# A nanobody against a UPF0033 domain protein

The binder covers a largely helical surface of a UPF0033 domain-containing protein from Actinomycetota, where polar and greasy side chains lie together beside strands and a loop.

Target sequence: MSVLDCRGQRCPLPVIALARRLPEVEVGEVVRVLADDPAAANDIPAWCRMRGQEYLGATEVDGSPAFDVRRVS

Starting nanobody sequence: DVQLVESGGGLVQPGGSLRLSCAYSGSISSIPLMDWYRQAPGKERELVAGIFRFSGYYADSTNYADSVKGRFTISRDSAKNTVYLQMNSLKPEDTAVYYCNAERYGLYTKYDYWGQGTQVTVSS

The two are predicted to dock like this:
Amino acid sequence: MSVLDCRGQRCPLPVIALARRLPEVEVGEVVRVLADDPAAANDIPAWCRMRGQEYLGATEVDGSPAFDVRRVS
Amino acid sequence: DVQLVESGGGLVQPGGSLRLSCAYSGSISSIPLMDWYRQAPGKERELVAGIFRFSGYYADSTNYADSVKGRFTISRDSAKNTVYLQMNSLKPEDTAVYYCNAERYGLYTKYDYWGQGTQVTVSS
Repeated sequence: MSVLDCRGQRCPLPVIALARRLPEVEVGEVVRVLADDPAAANDIPAWCRMRGQEYLGATEVDGSPAFDVRRVS
Repeated sequence: DVQLVESGGGLVQPGGSLRLSCAYSGSISSIPLMDWYRQAPGKERELVAGIFRFSGYYADSTNYADSVKGRFTISRDSAKNTVYLQMNSLKPEDTAVYYCNAERYGLYTKYDYWGQGTQVTVSS
């Protein structure tokens, strides 16, 4: 699992960081994005759908939302 | 409540063009991901095109199924609450019911809305 810490960043910065990181991991690996901008809850799953990547859902890490994305291509 | 209404379907010859419209109404607190899907008889529903505006962007992002790239164009007129699918160079394999879909996400949930569908038939 690769962790991408985007806490304190406004959208679209977490989506941009995700887009840059995901090609760097192997297919089948998970990137966990930490982001606290409320817009990330909508933008990250939408990005996954538009790029054909798998959105695994959200959880909470240290009181902050975490979004799990699996590289599928 | 969100309502989606498709229009613009019909019968067209191969090589022809059609423009589908999806008018959306109701309470939408944020701009959803708007999609076109299609379903041919005996086949599963498939994504055709999508349009979404990411927070902080000033332009819409779009994507297309490989089978329609270069022939179909998705667009949005926010002033009219309408999404369009311009379909050019139509082929018999484009024959399907086309559905408008809106997706929006909360932290732990997905909101998903569908129109009734509009028939597109490409036949000689």

Structures and outcomes here are computed, not measured, so read every effect on binding as a prediction. Numbering runs sequentially along each chain, without an antibody scheme. Each round changes the template, the best binder so far, and is compared with it.

## Round 1: Glu103→Asp

What happens when this CDR3 acid is shortened?

Prediction: A large loss. Glu103 only grazes target Arg49, yet with Asp no reliable complex emerges. The acid's reach may matter, though so faint a contact explains little.

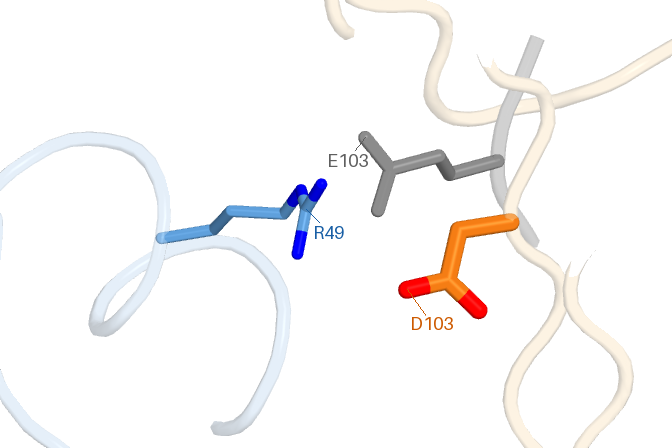
Glu103→Asp near target Arg49, with the old side chain gray, the new one orange and target residues blue. In every panel, a dashed line is a polar contact in that particular model; the text goes by what most predictions agree on, which may be fewer bonds.

## Round 2: Phe54→Trp

How does a larger ring fare in CDR2?

Prediction: The loss is large. Phe54 rests against target Val15, Asp43, Ala46 and Trp47. Trp keeps all but Ala46, and binder Ser55 adds a hydrogen bond to target Asp43. The double ring may be too bulky for this niche.

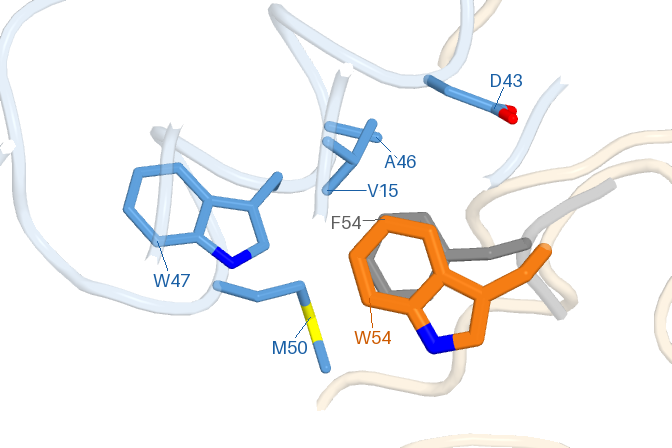
Phe54→Trp among target Val15, Asp43, Ala46 and Trp47.

## Round 3: Tyr105→Thr

What follows when this CDR3 ring becomes a small polar group?

Prediction: A loss. Like Tyr, Thr touches target Pro45 and hydrogen-bonds through backbone to target Asn42. Contacts form elsewhere, but binder Leu107 leaves target Ala58, so the ring may help position the loop.

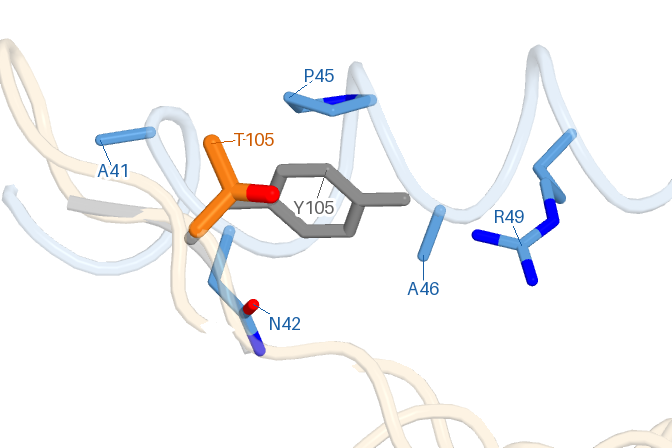
Tyr105→Thr beside target Asn42, Pro45 and Ala46.

## Round 4: Phe54→His/Tyr105→Gln/Leu107→Val

What if two rings turn more polar and a leucine shrinks?

Prediction: Together they bring a large loss, with no dependable bound arrangement. In the template, Phe54 covers the patch around target Trp47, Tyr105 meets target Pro45, and CDR3's Leu107 lies on target Ala58, Pro65 and Phe67. Reduced nonpolar contact is a plausible cause, but no single change can be blamed.

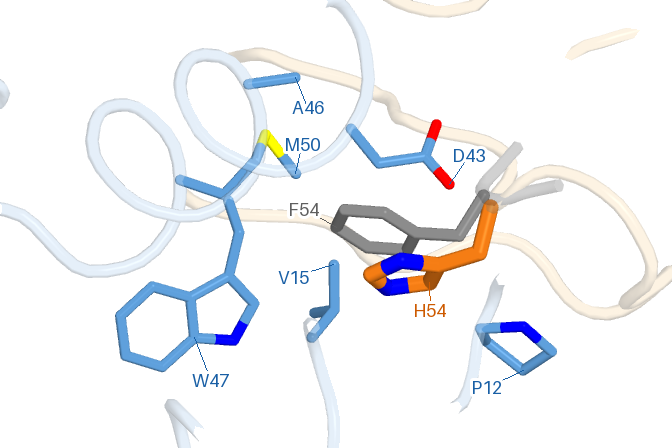
Phe54→His near target Val15, Asp43, Ala46 and Trp47.

## Round 5: Phe52→Asp/Arg104→Lys/Tyr108→Met

How do a CDR2 acid and two CDR3 swaps combine?

Prediction: A large loss, and the binder's placement becomes uncertain. Beforehand, Phe52 contacts target Asp43, Ala46 and Met50, Arg104 skims target Asn42, and Tyr108 touches target Ala58. The new acid could repel target Asp43, although the effects cannot be separated.

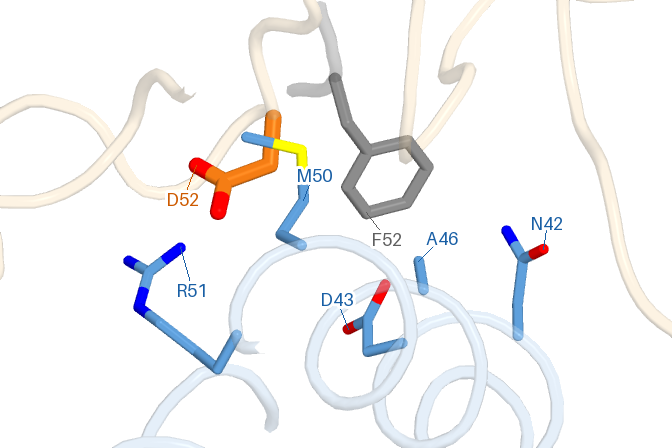
Phe52→Asp near target Asp43, Ala46 and Met50.

## Round 6: Ile31→Ser

What does a small polar residue do here in CDR1?

Prediction: A gain. Ile31 hardly meets target Asn42, whereas Ser31 forms a backbone hydrogen bond with it. Removing the branched side chain may let the loop settle closer. Ser31 enters the template.

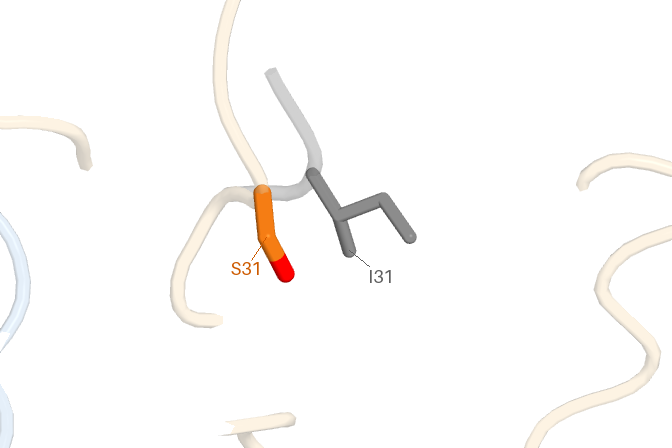
Ile31→Ser, with no target residue close enough to be drawn.

## Round 7: Leu33→Arg

What comes of a positive charge at this CDR1 position?

Prediction: A large loss results. Leu33 nestles against target Arg49 and Met50, while Arg yields no trustworthy complex. It probably trades a good nonpolar fit for repulsion from target Arg49.

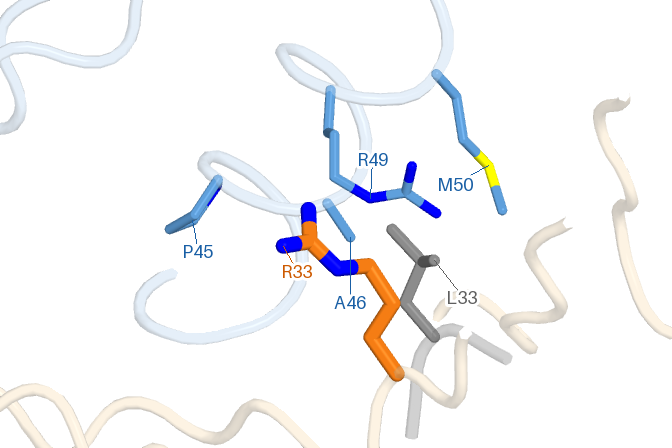
Leu33→Arg facing target Ala46, Arg49 and Met50.

## Round 8: Ser55→Thr

Does an extra methyl group in CDR2 matter?

Prediction: Essentially no change. Thr keeps serine's backbone hydrogen bond to target Asp43, adds another bond to it, and touches target Cys11 and Ala39. These additions bring no clear benefit, and Ser55 stays.

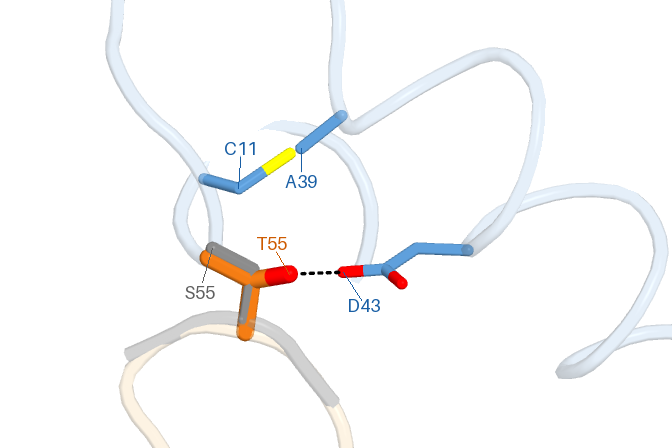
Ser55→Thr beside target Cys11, Ala39 and Asp43.

## Round 9: Leu33→Glu

What about a negative charge at this CDR1 position?

Prediction: The outcome is a large loss. Glu forms a salt bridge with target Arg49 but gives up leucine's contact with target Met50. Binder Ser31 and Asn63 also lose hydrogen bonds, to target Asn42 and Met50 respectively. With both charges disfavored, nonpolar packing seems to be this position's job.

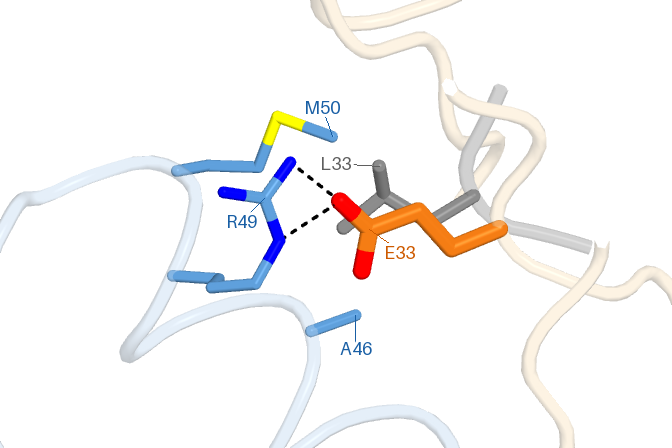
Leu33→Glu next to target Arg49 and Met50.

## Round 10: Gly106→Val

What happens when this CDR3 glycine acquires a branched side chain?

Prediction: A loss follows. Gly106 brushes target Ala41, but Val finds no lasting partner. Despite new CDR2 packing, binder Ser31 loses its bond to target Asn42, and binder Leu33 and Asn63 lose interactions with target Met50. The loop may depend on glycine's flexibility.

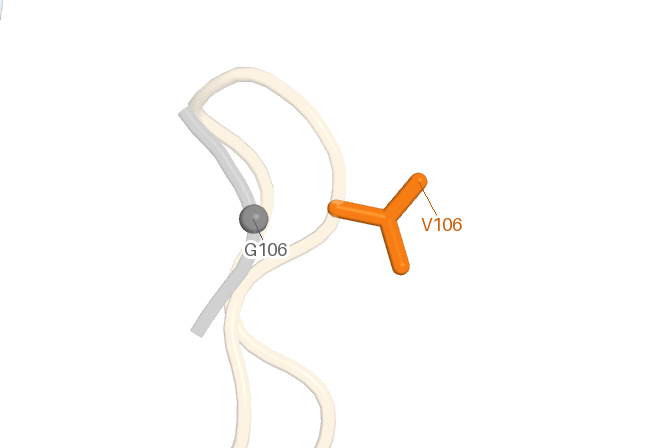
Gly106→Val, with no target residue within drawing range.

## Round 11: Ser30→Ile

How does a greasier residue fare at this CDR1 site?

Prediction: Neither gain nor loss. Ile turns serine's glancing touch on target Asn42 into packing, but a hydrocarbon against a polar amide probably offers little. The template keeps Ser30.

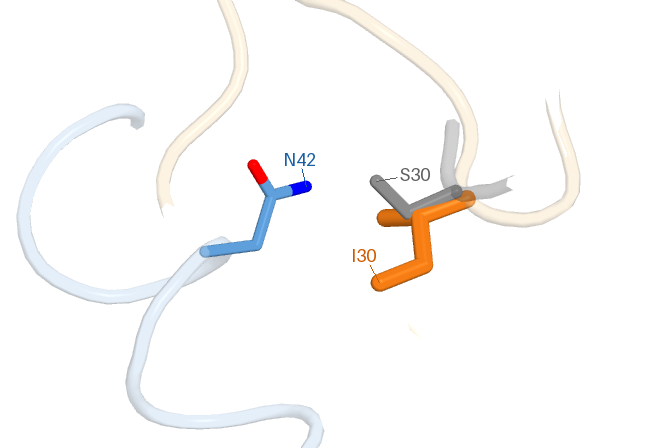
Ser30→Ile beside target Asn42.

## Round 12: Phe52→Leu

What if this CDR2 ring becomes an aliphatic branch?

Prediction: It produces a large loss. Leu still meets target Ala46 and Met50 but no longer reaches target Asp43. Binder Ser31 and Ser55 lose their backbone hydrogen bonds, and fresh packing by binder Pro32 does not compensate. Leucine may be too short to span the site.

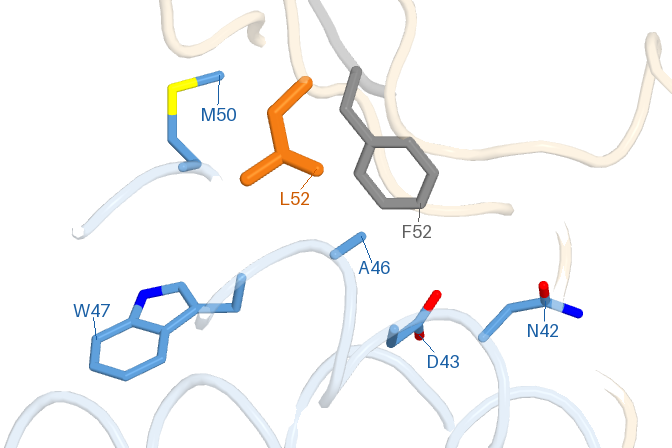
Phe52→Leu among target Asp43, Ala46 and Met50.

## Round 13: Tyr57→Ser

What is the effect of trimming this CDR2 tyrosine?

Prediction: A gain. Tyr57 leans on target Pro12, in a loop, while Ser scarcely reaches it. The contacts do not explain the benefit, though the ring may have been awkward to accommodate. Ser57 is carried forward.

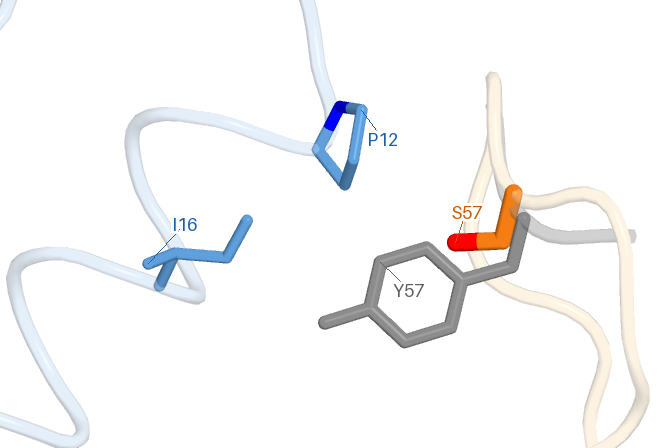
Tyr57→Ser near target Pro12 and Ile16.

## Round 14: Gly106→Tyr

How does an aromatic residue fare in place of the CDR3 glycine?

Prediction: This is a loss. The faint contact with target Ala41 goes, and Tyr makes no stable replacement. Binder Leu107 leaves target Ala58 and Phe67, and binder Ser31 loses its bond to target Asn42. Like Val, Tyr seems to disturb the fit, even as other contacts form.

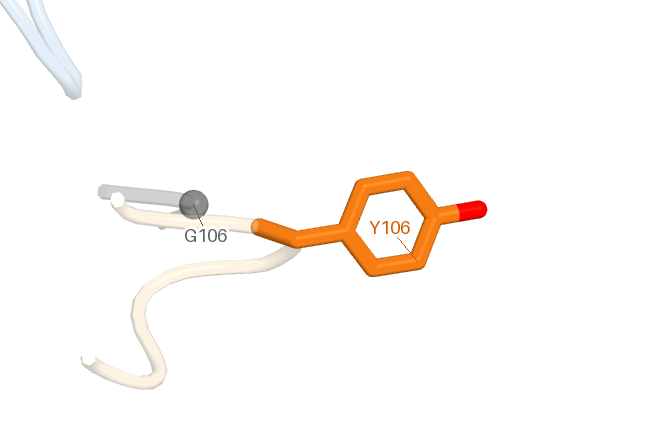
Gly106→Tyr, with no target residue near enough to show.

## Round 15: Phe52→Lys

What does a long, positive side chain do at this CDR2 position?

Prediction: The result is about level. Lys preserves the ring's contacts with target Asp43, Ala46 and Met50 and adds a salt bridge to that aspartate. Set beside Leu, this suggests that reach matters more than aromaticity. Phe52 remains.

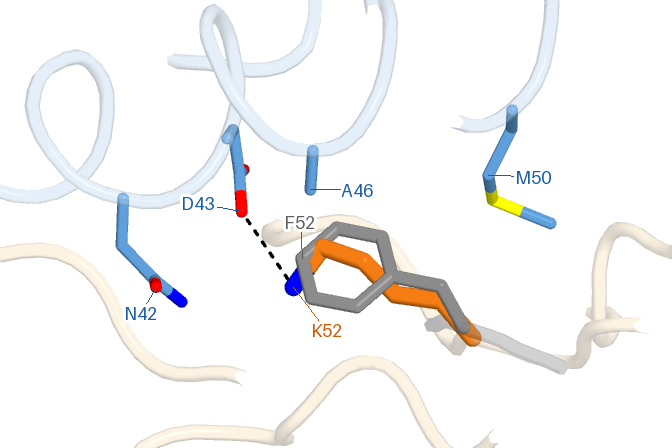
Phe52→Lys alongside target Asp43, Ala46 and Met50.

## Round 16: Gly50→Met

What happens when this CDR2 glycine gains a long side chain?

Prediction: A large loss. Glycine just skims target Arg49 and Met50, and the new methionine presses on both. However, binder Leu33 loses target Met50, binder Phe52 loses target Asp43, and binder Ser31 loses its hydrogen bond. The added bulk probably displaces its neighbors.

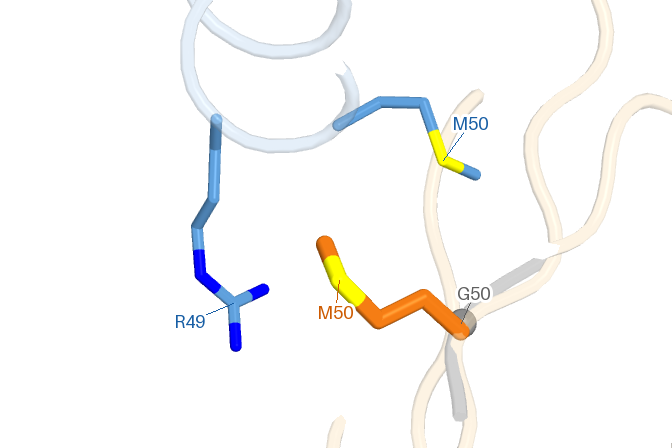
Gly50→Met against target Arg49 and Met50.

## Round 17: Phe54→Tyr/Ser55→Ala/Asp112→Ser

What if CDR2 gains one hydroxyl and sheds another while CDR3 drops an acid?

Prediction: The combination is a gain. Tyr54 retains the template's contacts with target Val15, Asp43 and Trp47, and Ala55 keeps the backbone hydrogen bond to target Asp43. Neither Asp112 nor Ser112 holds a steady target contact. Binder Tyr105 adds packing on target Asn42 and Ala46, which may help, but no one change can take the credit. All three join the template.

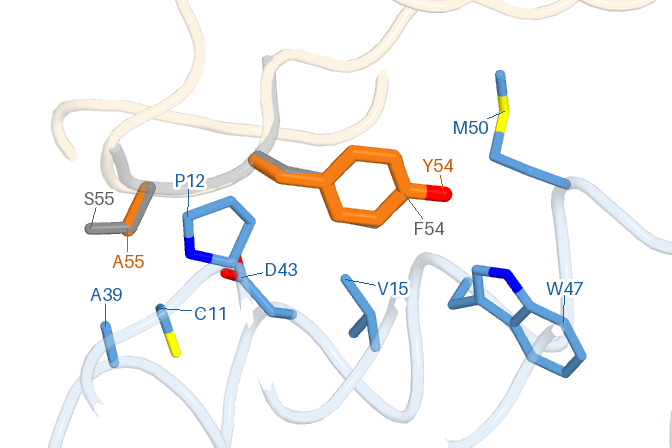
Phe54→Tyr/Ser55→Ala near target Val15, Ala39, Asp43 and Trp47.

## The resulting design

The best design carries Ile31→Ser/Phe54→Tyr/Ser55→Ala/Tyr57→Ser/Asp112→Ser. It shows a large predicted gain over the start, with a confidently modeled interface.

Final nanobody sequence: DVQLVESGGGLVQPGGSLRLSCAYSGSISSSPLMDWYRQAPGKERELVAGIFRYAGSYADSTNYADSVKGRFTISRDSAKNTVYLQMNSLKPEDTAVYYCNAERYGLYTKYSYWGQGTQVTVSS

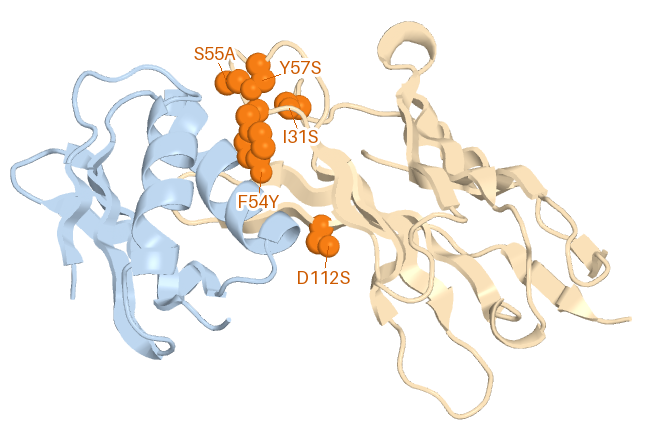
The whole final complex, with the target pale blue, the binder pale orange and side chains that differ from the start as orange spheres.

## What this target wants

Around target Arg49, the predictions favor salt bridges from binder Asp35 and Glu103 and a hydrogen bond from binder Tyr37. Nonpolar Leu33 of the binder covers target Arg49 and Met50, while binder Asn63 bonds to that methionine's backbone.

Binder position 52 appears to need enough reach to span target Asp43, Ala46 and Met50, as Phe and Lys have. Binder position 54 suits a single six-membered ring against target Val15 and Trp47. Small residues at binder positions 31 and 55 go with backbone hydrogen bonds to target Asn42 and Asp43, and Ser is preferred over Tyr at binder position 57. In CDR3, Tyr105 lies along the helix at target Pro45, while Leu107 and Tyr108 cover the strands around target Ala58.

On the binder, the predictions argue against charge at 33, Leu at 52, Trp at 54, Asp at 103, Thr at 105, and bulk in place of Gly50 or Gly106. They favor preserving the overall fit over adding a contact that unsettles it.